The target is the UPF0102 protein EDD75_1061 from the Terrabacteria group, or possibly one domain of it: MPDARRRRGAEAEALAAAYLKRKGYQILARNYRCRYGEIDLIAIDQGTLVFVEVRAKSSLHFGTPQESVGYKKQQKLREVARYYLANEWRRGSPCRFDVVAVQFDRESGEMKDLEHIENAF

The starting design is a 69-residue minibinder: SDEEEEEEIAIIADFMRAFLRRRRREAGADEDEDDAAATAALVNEFARKFDLSPSFLRKVLRKLREDEQ

Backbone model:
């Protein structure tokens, strides 16, 4: 049977992608993988390449969504982004790393809120 | 594409439904008889918070009404 946590992650990523599209972003890749790791979403916003980490949360946090992405994860995402820029994009573009935090209700599993932090790290 | 937009509408409609349910719960107990003005205010808050254009918002609202039938 599918893992409920995996299902929530996929639903959060789908919501984040839909949200970004409605803001005018173009989604270039979902669940991009290379030998250095993976990035949840890669998009472009008016010429800027945006690497997006999607976080699903169920309750109160003791910090901001950007604080929940640890240093090791940030470094891994930077390496994946560098690989993407060199191998898939092959253009000189400004880039940034964003976080989209999706809040779900622990009991119902519904996605009830979303926060988008530009330039999170 | 039209199919891609329809998927986006469905996703955002589900999200709006959950947002409105939460906000009504926070505003008070049972609101079985909805005040149309109060509902419109919550919908506008959602659209503003999540940057929905008026035309896209109408598509989402139509989806919500269809799902209730």
């Amino acid at each position: 049977m599918p893992d409920a946590r995996r299902r929530r992650g996929a639903e959060a990523e789908a919501l984040a992608a839909a949200y970004l599209k409605r803001k005018g972003y173009q989604i270039l890749a979902r669940n991009y993988r290379c030998r250095y790791g993976e990035i949840d979403l890669i998009a472009i916003d008016q010429g800027t390449l945006v690497f997006v980490e999607v976080r699903a949360k169920s309750s109160l946090h003791f910090g901001t969504p950007q604080e929940s992405v640890g240093y090791k994860k940030q470094q891994k995402l930077r390496e994946v982004a560098r690989y993407y820029l060199a191998n898939e994009w092959r253009r000189g573009s400004p880039c940034r790393f964003d976080v989209v935090a999706v809040q779900f209700d622990r009991e119902s599993g519904e996605m009830k809120d979303l926060e988008h932090i530009e330039n999170a790290f | 594409s039209d199919e891609e937009e329809e998927e986006e509408i469905a996703i955002i409609a589900d999200f709006m439904r959950a947002f409105l349910r939460r906000r009504r719960r926070e505003a008070g107990a049972d609101e079985d008889e909805d005040d149309a003005a109060a509902t419109a205010a919550l919908v506008n808050e959602f659209a503003r918070k999540f940057d929905l254009s008026p035309s896209f918002l109408r598509k989402v609202l139509r989806k919500l009404r269809e799902d209730e039938q």

The site has two parts. A helical face of the target offers Ala14, Leu15, Ala18 and Tyr19, edged by the basic Lys21, Arg22 and Lys23. Beside it, a loop and strand carry Asp105 and the stretch from Glu110 to Leu114. The binder's first helix spans both parts. All structures here are computer models, and every effect on binding is predicted from them, not measured. Each step mutates the baseline, the best design so far.

Step 1 puts histidine in place of binder Ala18 and isoleucine in place of Phe50. With both in place, the binder is predicted to underperform the baseline by a wide margin. Binder Ala18 originally rests against target Glu110, and Phe50 against target Tyr19 and Leu114. The variant cannot be placed reliably on the target. Histidine may be too bulky for the alanine's spot, but the two effects cannot be separated here. Neither mutation is kept.

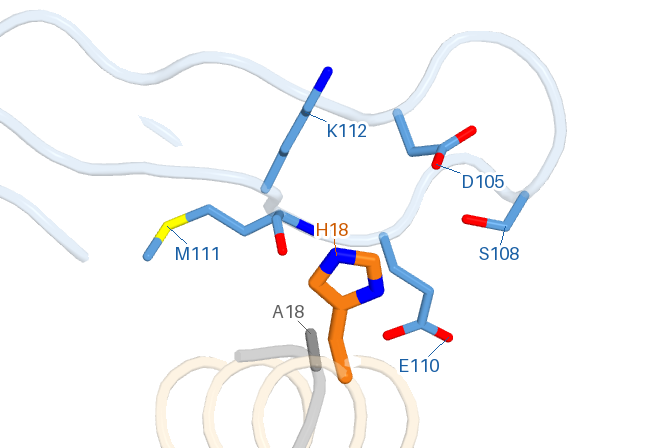
Histidine in place of binder Ala18, near target Glu110, Met111 and Lys112, with the old side chain gray, the new one orange and the target's residues blue. These views use one predicted model apiece and draw its polar contacts as dashes; the text counts only contacts that most of the models share.

Step 2 puts aspartate in place of binder Glu5. What this produces is much weaker predicted binding. Neither side chain holds a steady contact with the target, yet elsewhere binder Glu8 stops packing against target Lys21, binder Arg22 loses its salt bridge to target Asp113, and binder Phe50 leaves target Leu114. Aspartate suits helices less well than glutamate and may unsettle the first helix, though no direct contact explains the result. Glu5 stays.

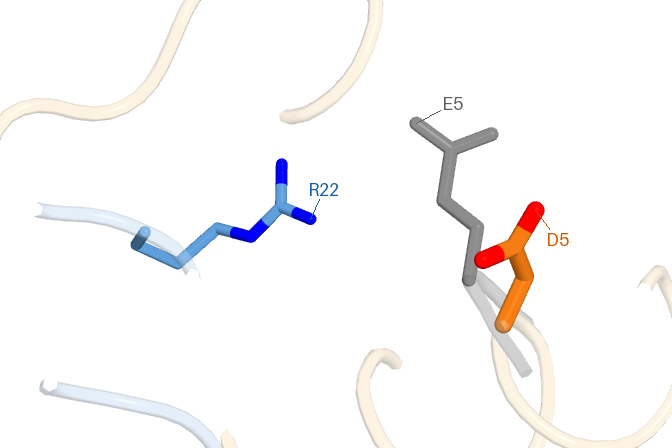
Aspartate in place of binder Glu5, shown with target Arg22.

Step 3 puts glutamine in place of binder Arg22. I'd call this a predicted winner for binding the target. The arginine, on the first helix, lies against target Lys112 and forms a salt bridge with Asp113. Glutamine gives up the bridge but keeps the packing and adds a hydrogen bond to Lys112, while binder Phe19 settles onto target Asp113. A neutral amide is plausibly a better neighbor for that lysine than another positive charge. This variant becomes the baseline.

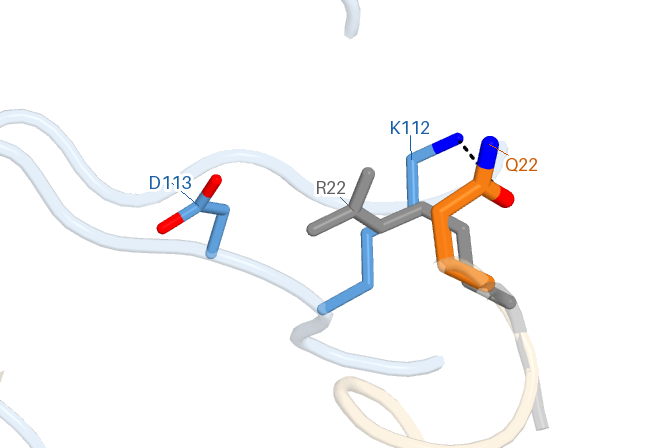
Glutamine in place of binder Arg22, beside target Lys112 and Asp113.

Step 4 puts tryptophan in place of binder Ile11. With this mutation, the modelled binder appears to fall far short of the baseline. The isoleucine sits on the first helix against target Ala14 and Leu15, and the variant yields no trustworthy bound arrangement. The large indole may be hard to fit there with the rest of the helix unchanged. Ile11 stays.

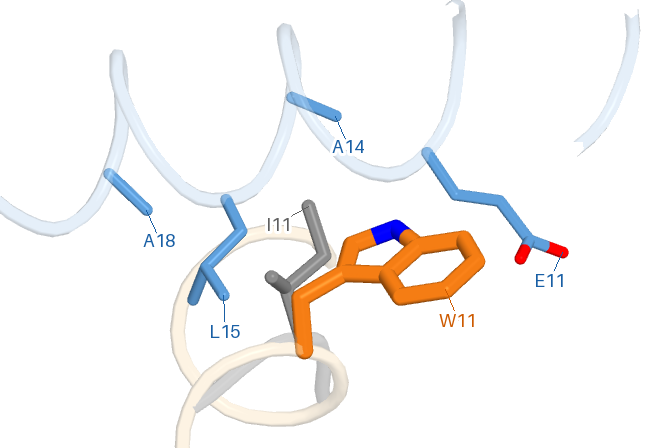
Tryptophan in place of binder Ile11, overlaid on the earlier design's pose, with target Glu11, Ala14, Leu15 and Ala18.

Step 5 puts isoleucine in place of binder Phe15. What comes of it is a large drop in predicted binding. The phenylalanine reaches from the first helix to both parts of the site, touching target Leu15 on one side and Met111 through Leu114 on the other. The variant's position on the target is uncertain. A shorter, branched side chain probably cannot span that gap, however hydrophobic it is. Phe15 stays.

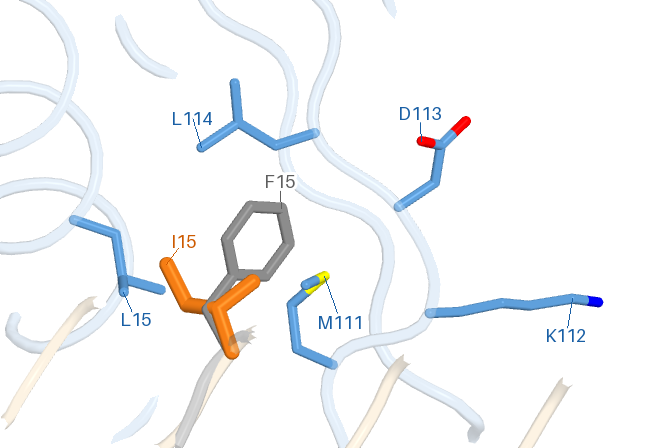
Isoleucine in place of binder Phe15, with target Leu15 and Met111 through Leu114.

Step 6 puts aspartate in place of binder Glu8 and histidine in place of Asp51. I'd call the pair a winner for predicted binding. On the first helix, Asp8 keeps the contact with target Ala18 and the salt bridge to Lys21, but gives up packing on that lysine and the bridge to target Arg22. In the loop after the second helix, Asp51 only grazes target Arg22 and Lys23, whereas histidine lies against both and against Tyr19. Binder Ile12 also gains target Arg22, while binder Phe19 eases off Asp113. The histidine's new packing is a tempting explanation, but neither mutation is tested alone. Both join Gln22 in the baseline.

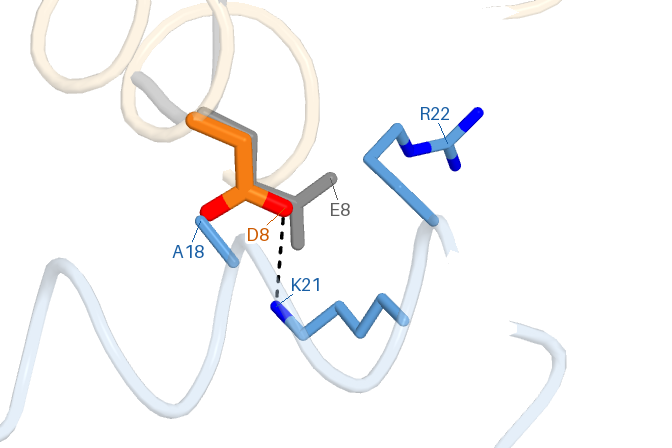
Aspartate in place of binder Glu8, with target Ala18, Lys21 and Arg22.

Step 7 puts glycine in place of binder Ala18. With glycine there, the binder is expected to roughly match the baseline. The alanine's methyl group meets target Glu110 and Lys112, while glycine only brushes them and Met111. Binder Ile11 gains packing with target Met111, and binder Arg21 with Glu110, which may offset the loss. The mutation is not carried forward.

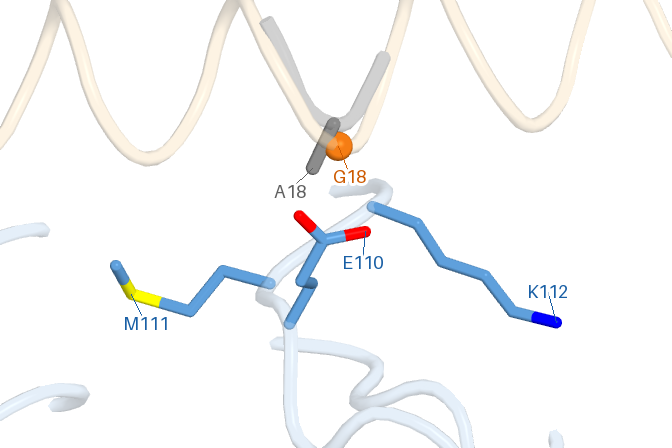
Glycine in place of binder Ala18, with target Glu110, Met111 and Lys112.

Step 8 puts tryptophan in place of binder Ile11, now on the baseline containing Asp8 and His51. What it produces, where the target is concerned, is weaker computed binding. This time the ring finds a position against target Glu11, Ala14 and Met111, but lacks the isoleucine's contact with Leu15. In this setting the new contacts apparently do not repay the change in fit. Ile11 stays.

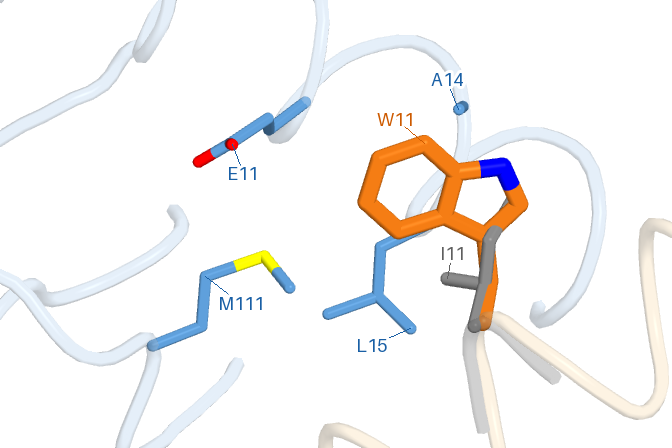
Tryptophan in place of binder Ile11, with target Glu11, Ala14, Leu15 and Met111.

Step 9 puts methionine in place of binder Phe50, on the second helix. I'd call it about neutral for predicted binding. Methionine keeps the contact with target Tyr19 but not Leu114, whose backbone now makes a hydrogen bond with binder Lys49. Binder Ile11 gains target Met111, binder Ala18 leaves target Lys112, and the salt bridge from binder Arg25 to target Asp105 breaks. Gains and losses seem to cancel, and the baseline is unchanged.

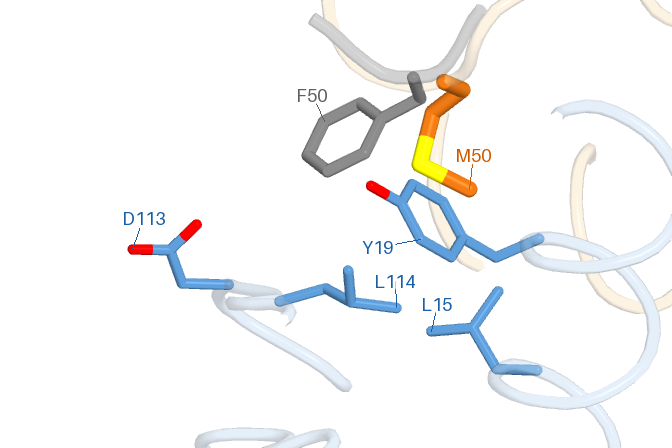
Methionine in place of binder Phe50, with target Leu15, Tyr19, Asp113 and Leu114.

Step 10 puts tyrosine in place of binder Leu52. With tyrosine in this loop position, the binder is predicted to underperform the baseline. Either side chain lies against target Arg22, but in the variant binder Ile12 and His51 both lose that arginine, and His51 also loses target Tyr19. The larger ring may disturb its neighbors' packing. Leu52 stays.

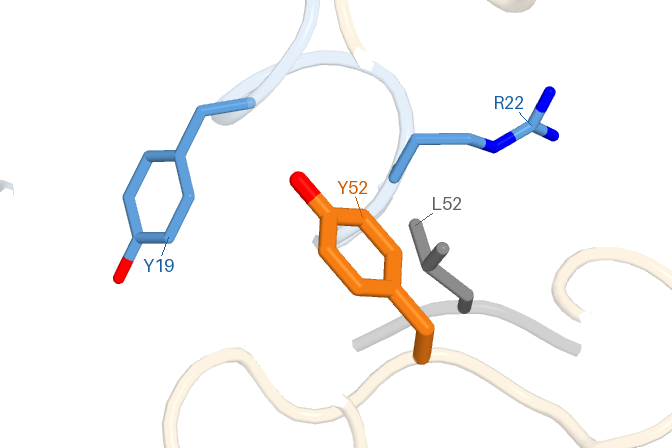
Tyrosine in place of binder Leu52, with target Tyr19 and Arg22.

Step 11 puts glutamate in place of both binder Arg21 and Leu52. What the pair produces is far weaker modelled binding. At binder position 21, a salt bridge with target Glu110 turns into a close approach of like charges. Glu52 still lies against target Arg22 and even forms a salt bridge with it, but binder Ile12 and His51 lose their packing there. Repulsion, lost packing or both could be responsible. Neither mutation is kept.

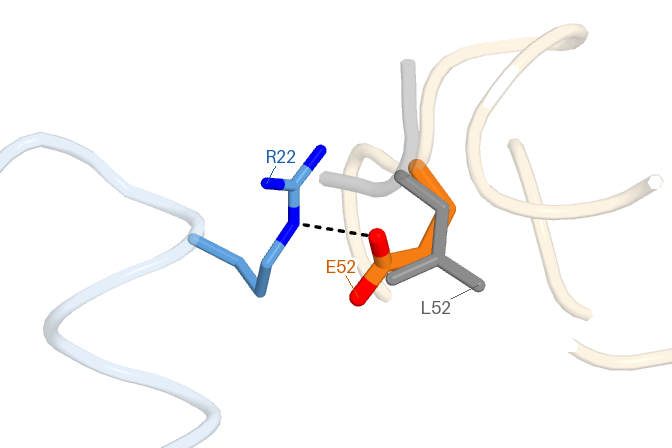
Glutamate in place of binder Leu52, beside target Arg22.

Step 12 puts lysine in place of binder Arg23. I'd expect this to be roughly neutral for binding the target. The arginine, on the first helix, only skims target Asp113, and lysine has no lasting contact, though binder Ile11 picks up target Met111. A swap that preserves charge at the edge of the interface probably has little to disrupt. The baseline stands.

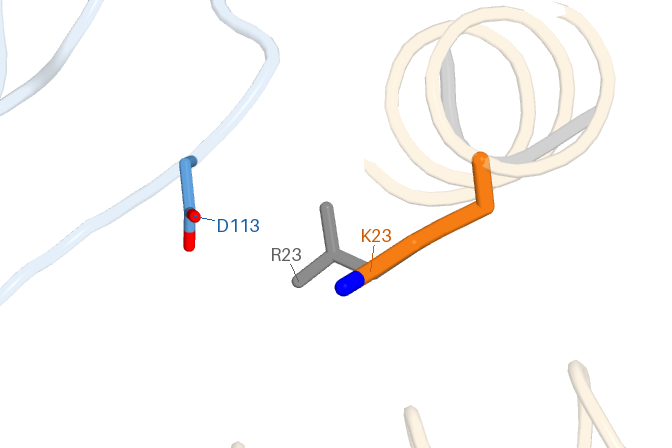
Lysine in place of binder Arg23, shown with target Asp113.

Step 13 puts valine in place of binder Phe50. With valine there, the modelled binder appears about level with the baseline. Packing against target Tyr19 and Leu114 gives way to glancing contact with Tyr19 and Arg22, and binder Lys49 again bonds to the backbone of target Leu114. That hydrogen bond may compensate for the smaller side chain, as it may with methionine. Phe50 is retained.

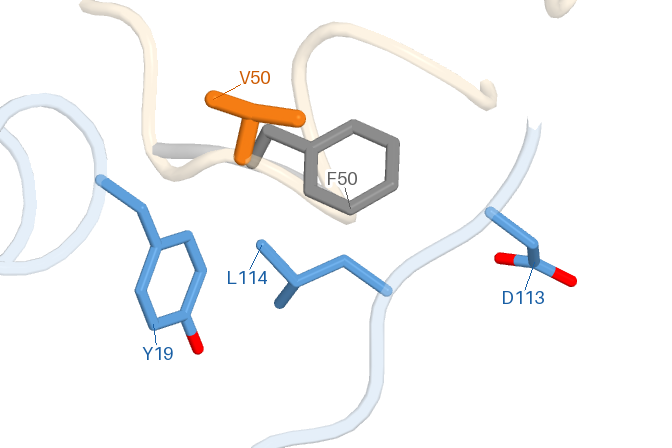
Valine in place of binder Phe50, with target Tyr19, Asp113 and Leu114.

Step 14 puts arginine in place of binder Asp14 and methionine in place of Phe50. What they produce is essentially unaltered predicted binding. Asp14 has no steady partner on the target, whereas arginine reaches from the first helix to form a salt bridge with target Glu11. The other contact changes repeat those of methionine alone, as does the outcome, so the new bridge seems to add little. Neither mutation is adopted.

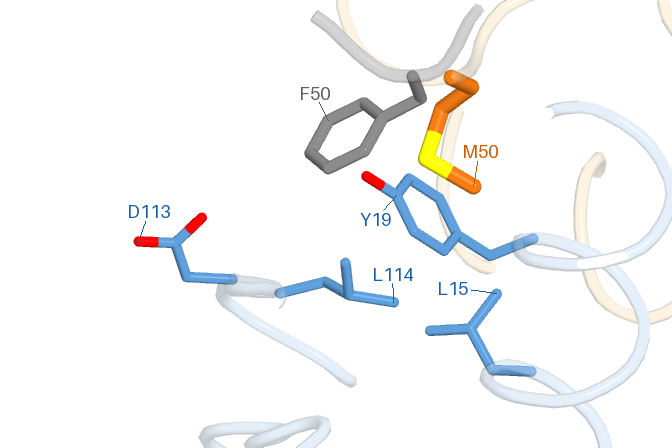
Methionine in place of binder Phe50, near target Leu15, Tyr19, Asp113 and Leu114.

Step 15 puts tryptophan in place of binder Ile11 and glycine in place of Ala18. I'd call the combination about neutral for computed binding. Tryptophan again meets target Glu11, Ala14 and Met111, glycine lightly touches target Glu110 through Lys112, and binder Arg17 gains a salt bridge to Glu110. Since tryptophan alone does worse on this baseline, glycine appears to cancel its cost, perhaps by giving the helix room to shift. The baseline is unchanged.

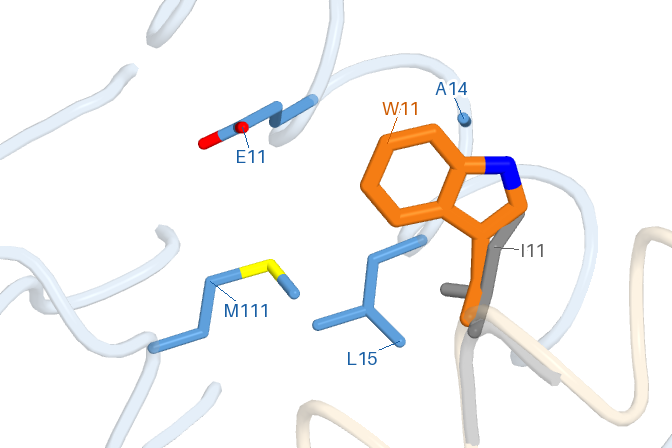
Tryptophan in place of binder Ile11, near target Glu11, Ala14, Leu15 and Met111.

Step 16 puts asparagine in place of binder Phe19. With this mutation, the binder is predicted to trail the baseline. Both side chains make only faint contact, phenylalanine with target Lys112 and Asp113, asparagine with Met111 and Lys112. However, binder Ala18 and Gln22 lose their packing against target Lys112 and binder Ile12 leaves target Arg22, although Ile11 gains Met111. The ring may help seat the first helix, or asparagine may weaken the helix itself. Phe19 stays.

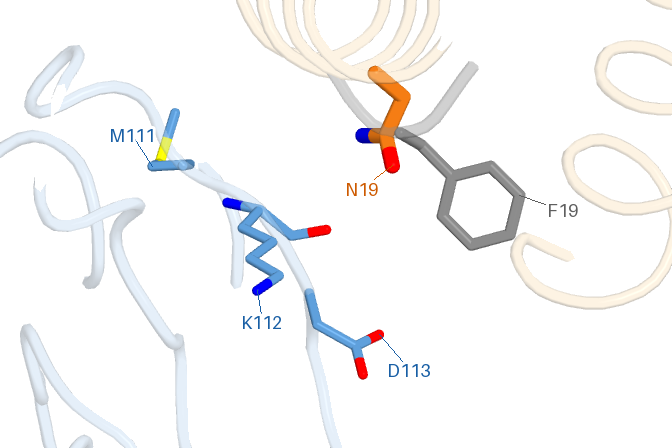
Asparagine in place of binder Phe19, with target Met111, Lys112 and Asp113.

The best design overall comes from step 6, carries Asp8, Gln22 and His51, and is predicted to bind far better than the start: SDEEEEEDIAIIADFMRAFLRQRRREAGADEDEDDAAATAALVNEFARKFHLSPSFLRKVLRKLREDEQ

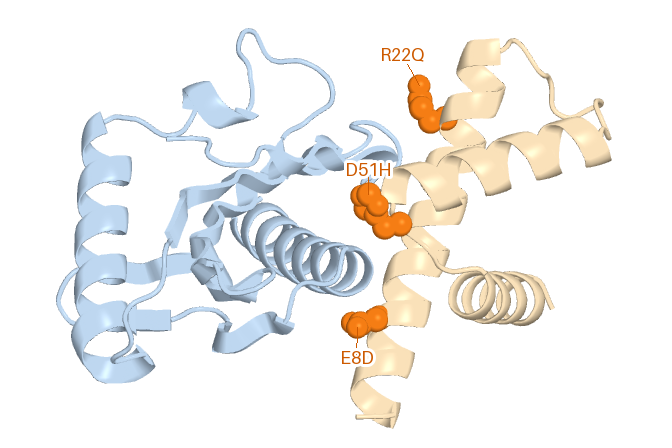
The final complex, with the target pale blue, the binder pale orange and the side chains that differ from the start as orange spheres.

The predictions favor a binder whose first helix joins the two parts of the site through well-fitted hydrophobic side chains. Binder Phe15 spans target Leu15 and Met111 through Asp113, Ile11 covers target Ala14 and Leu15, and Ile12 meets target Ala18 and Arg22. Farther along the binder, they favor a small residue at 18, phenylalanine over asparagine at 19, and neutral glutamine at 22 beside target Lys112. Around target Tyr19 and Arg22, the preferred arrangement includes binder Leu52, Phe56 and His51, with the histidine tested only alongside Asp8. Binder position 50 is more forgiving, accepting phenylalanine, methionine or valine.

At the rim, the favored design pairs opposite charges: binder Glu4 and Asp8 with target Lys21, and binder Arg21, Arg25 and Lys49 with target Glu110, Asp105 and Asp113, respectively. An extra salt bridge does not guarantee a predicted gain. On the binder, the predictions argue against isoleucine at 15, tryptophan at 11 without glycine at 18, tyrosine at 52 and aspartate at 5. They also disfavor histidine at 18 combined with isoleucine at 50, and glutamates at 21 and 52 together.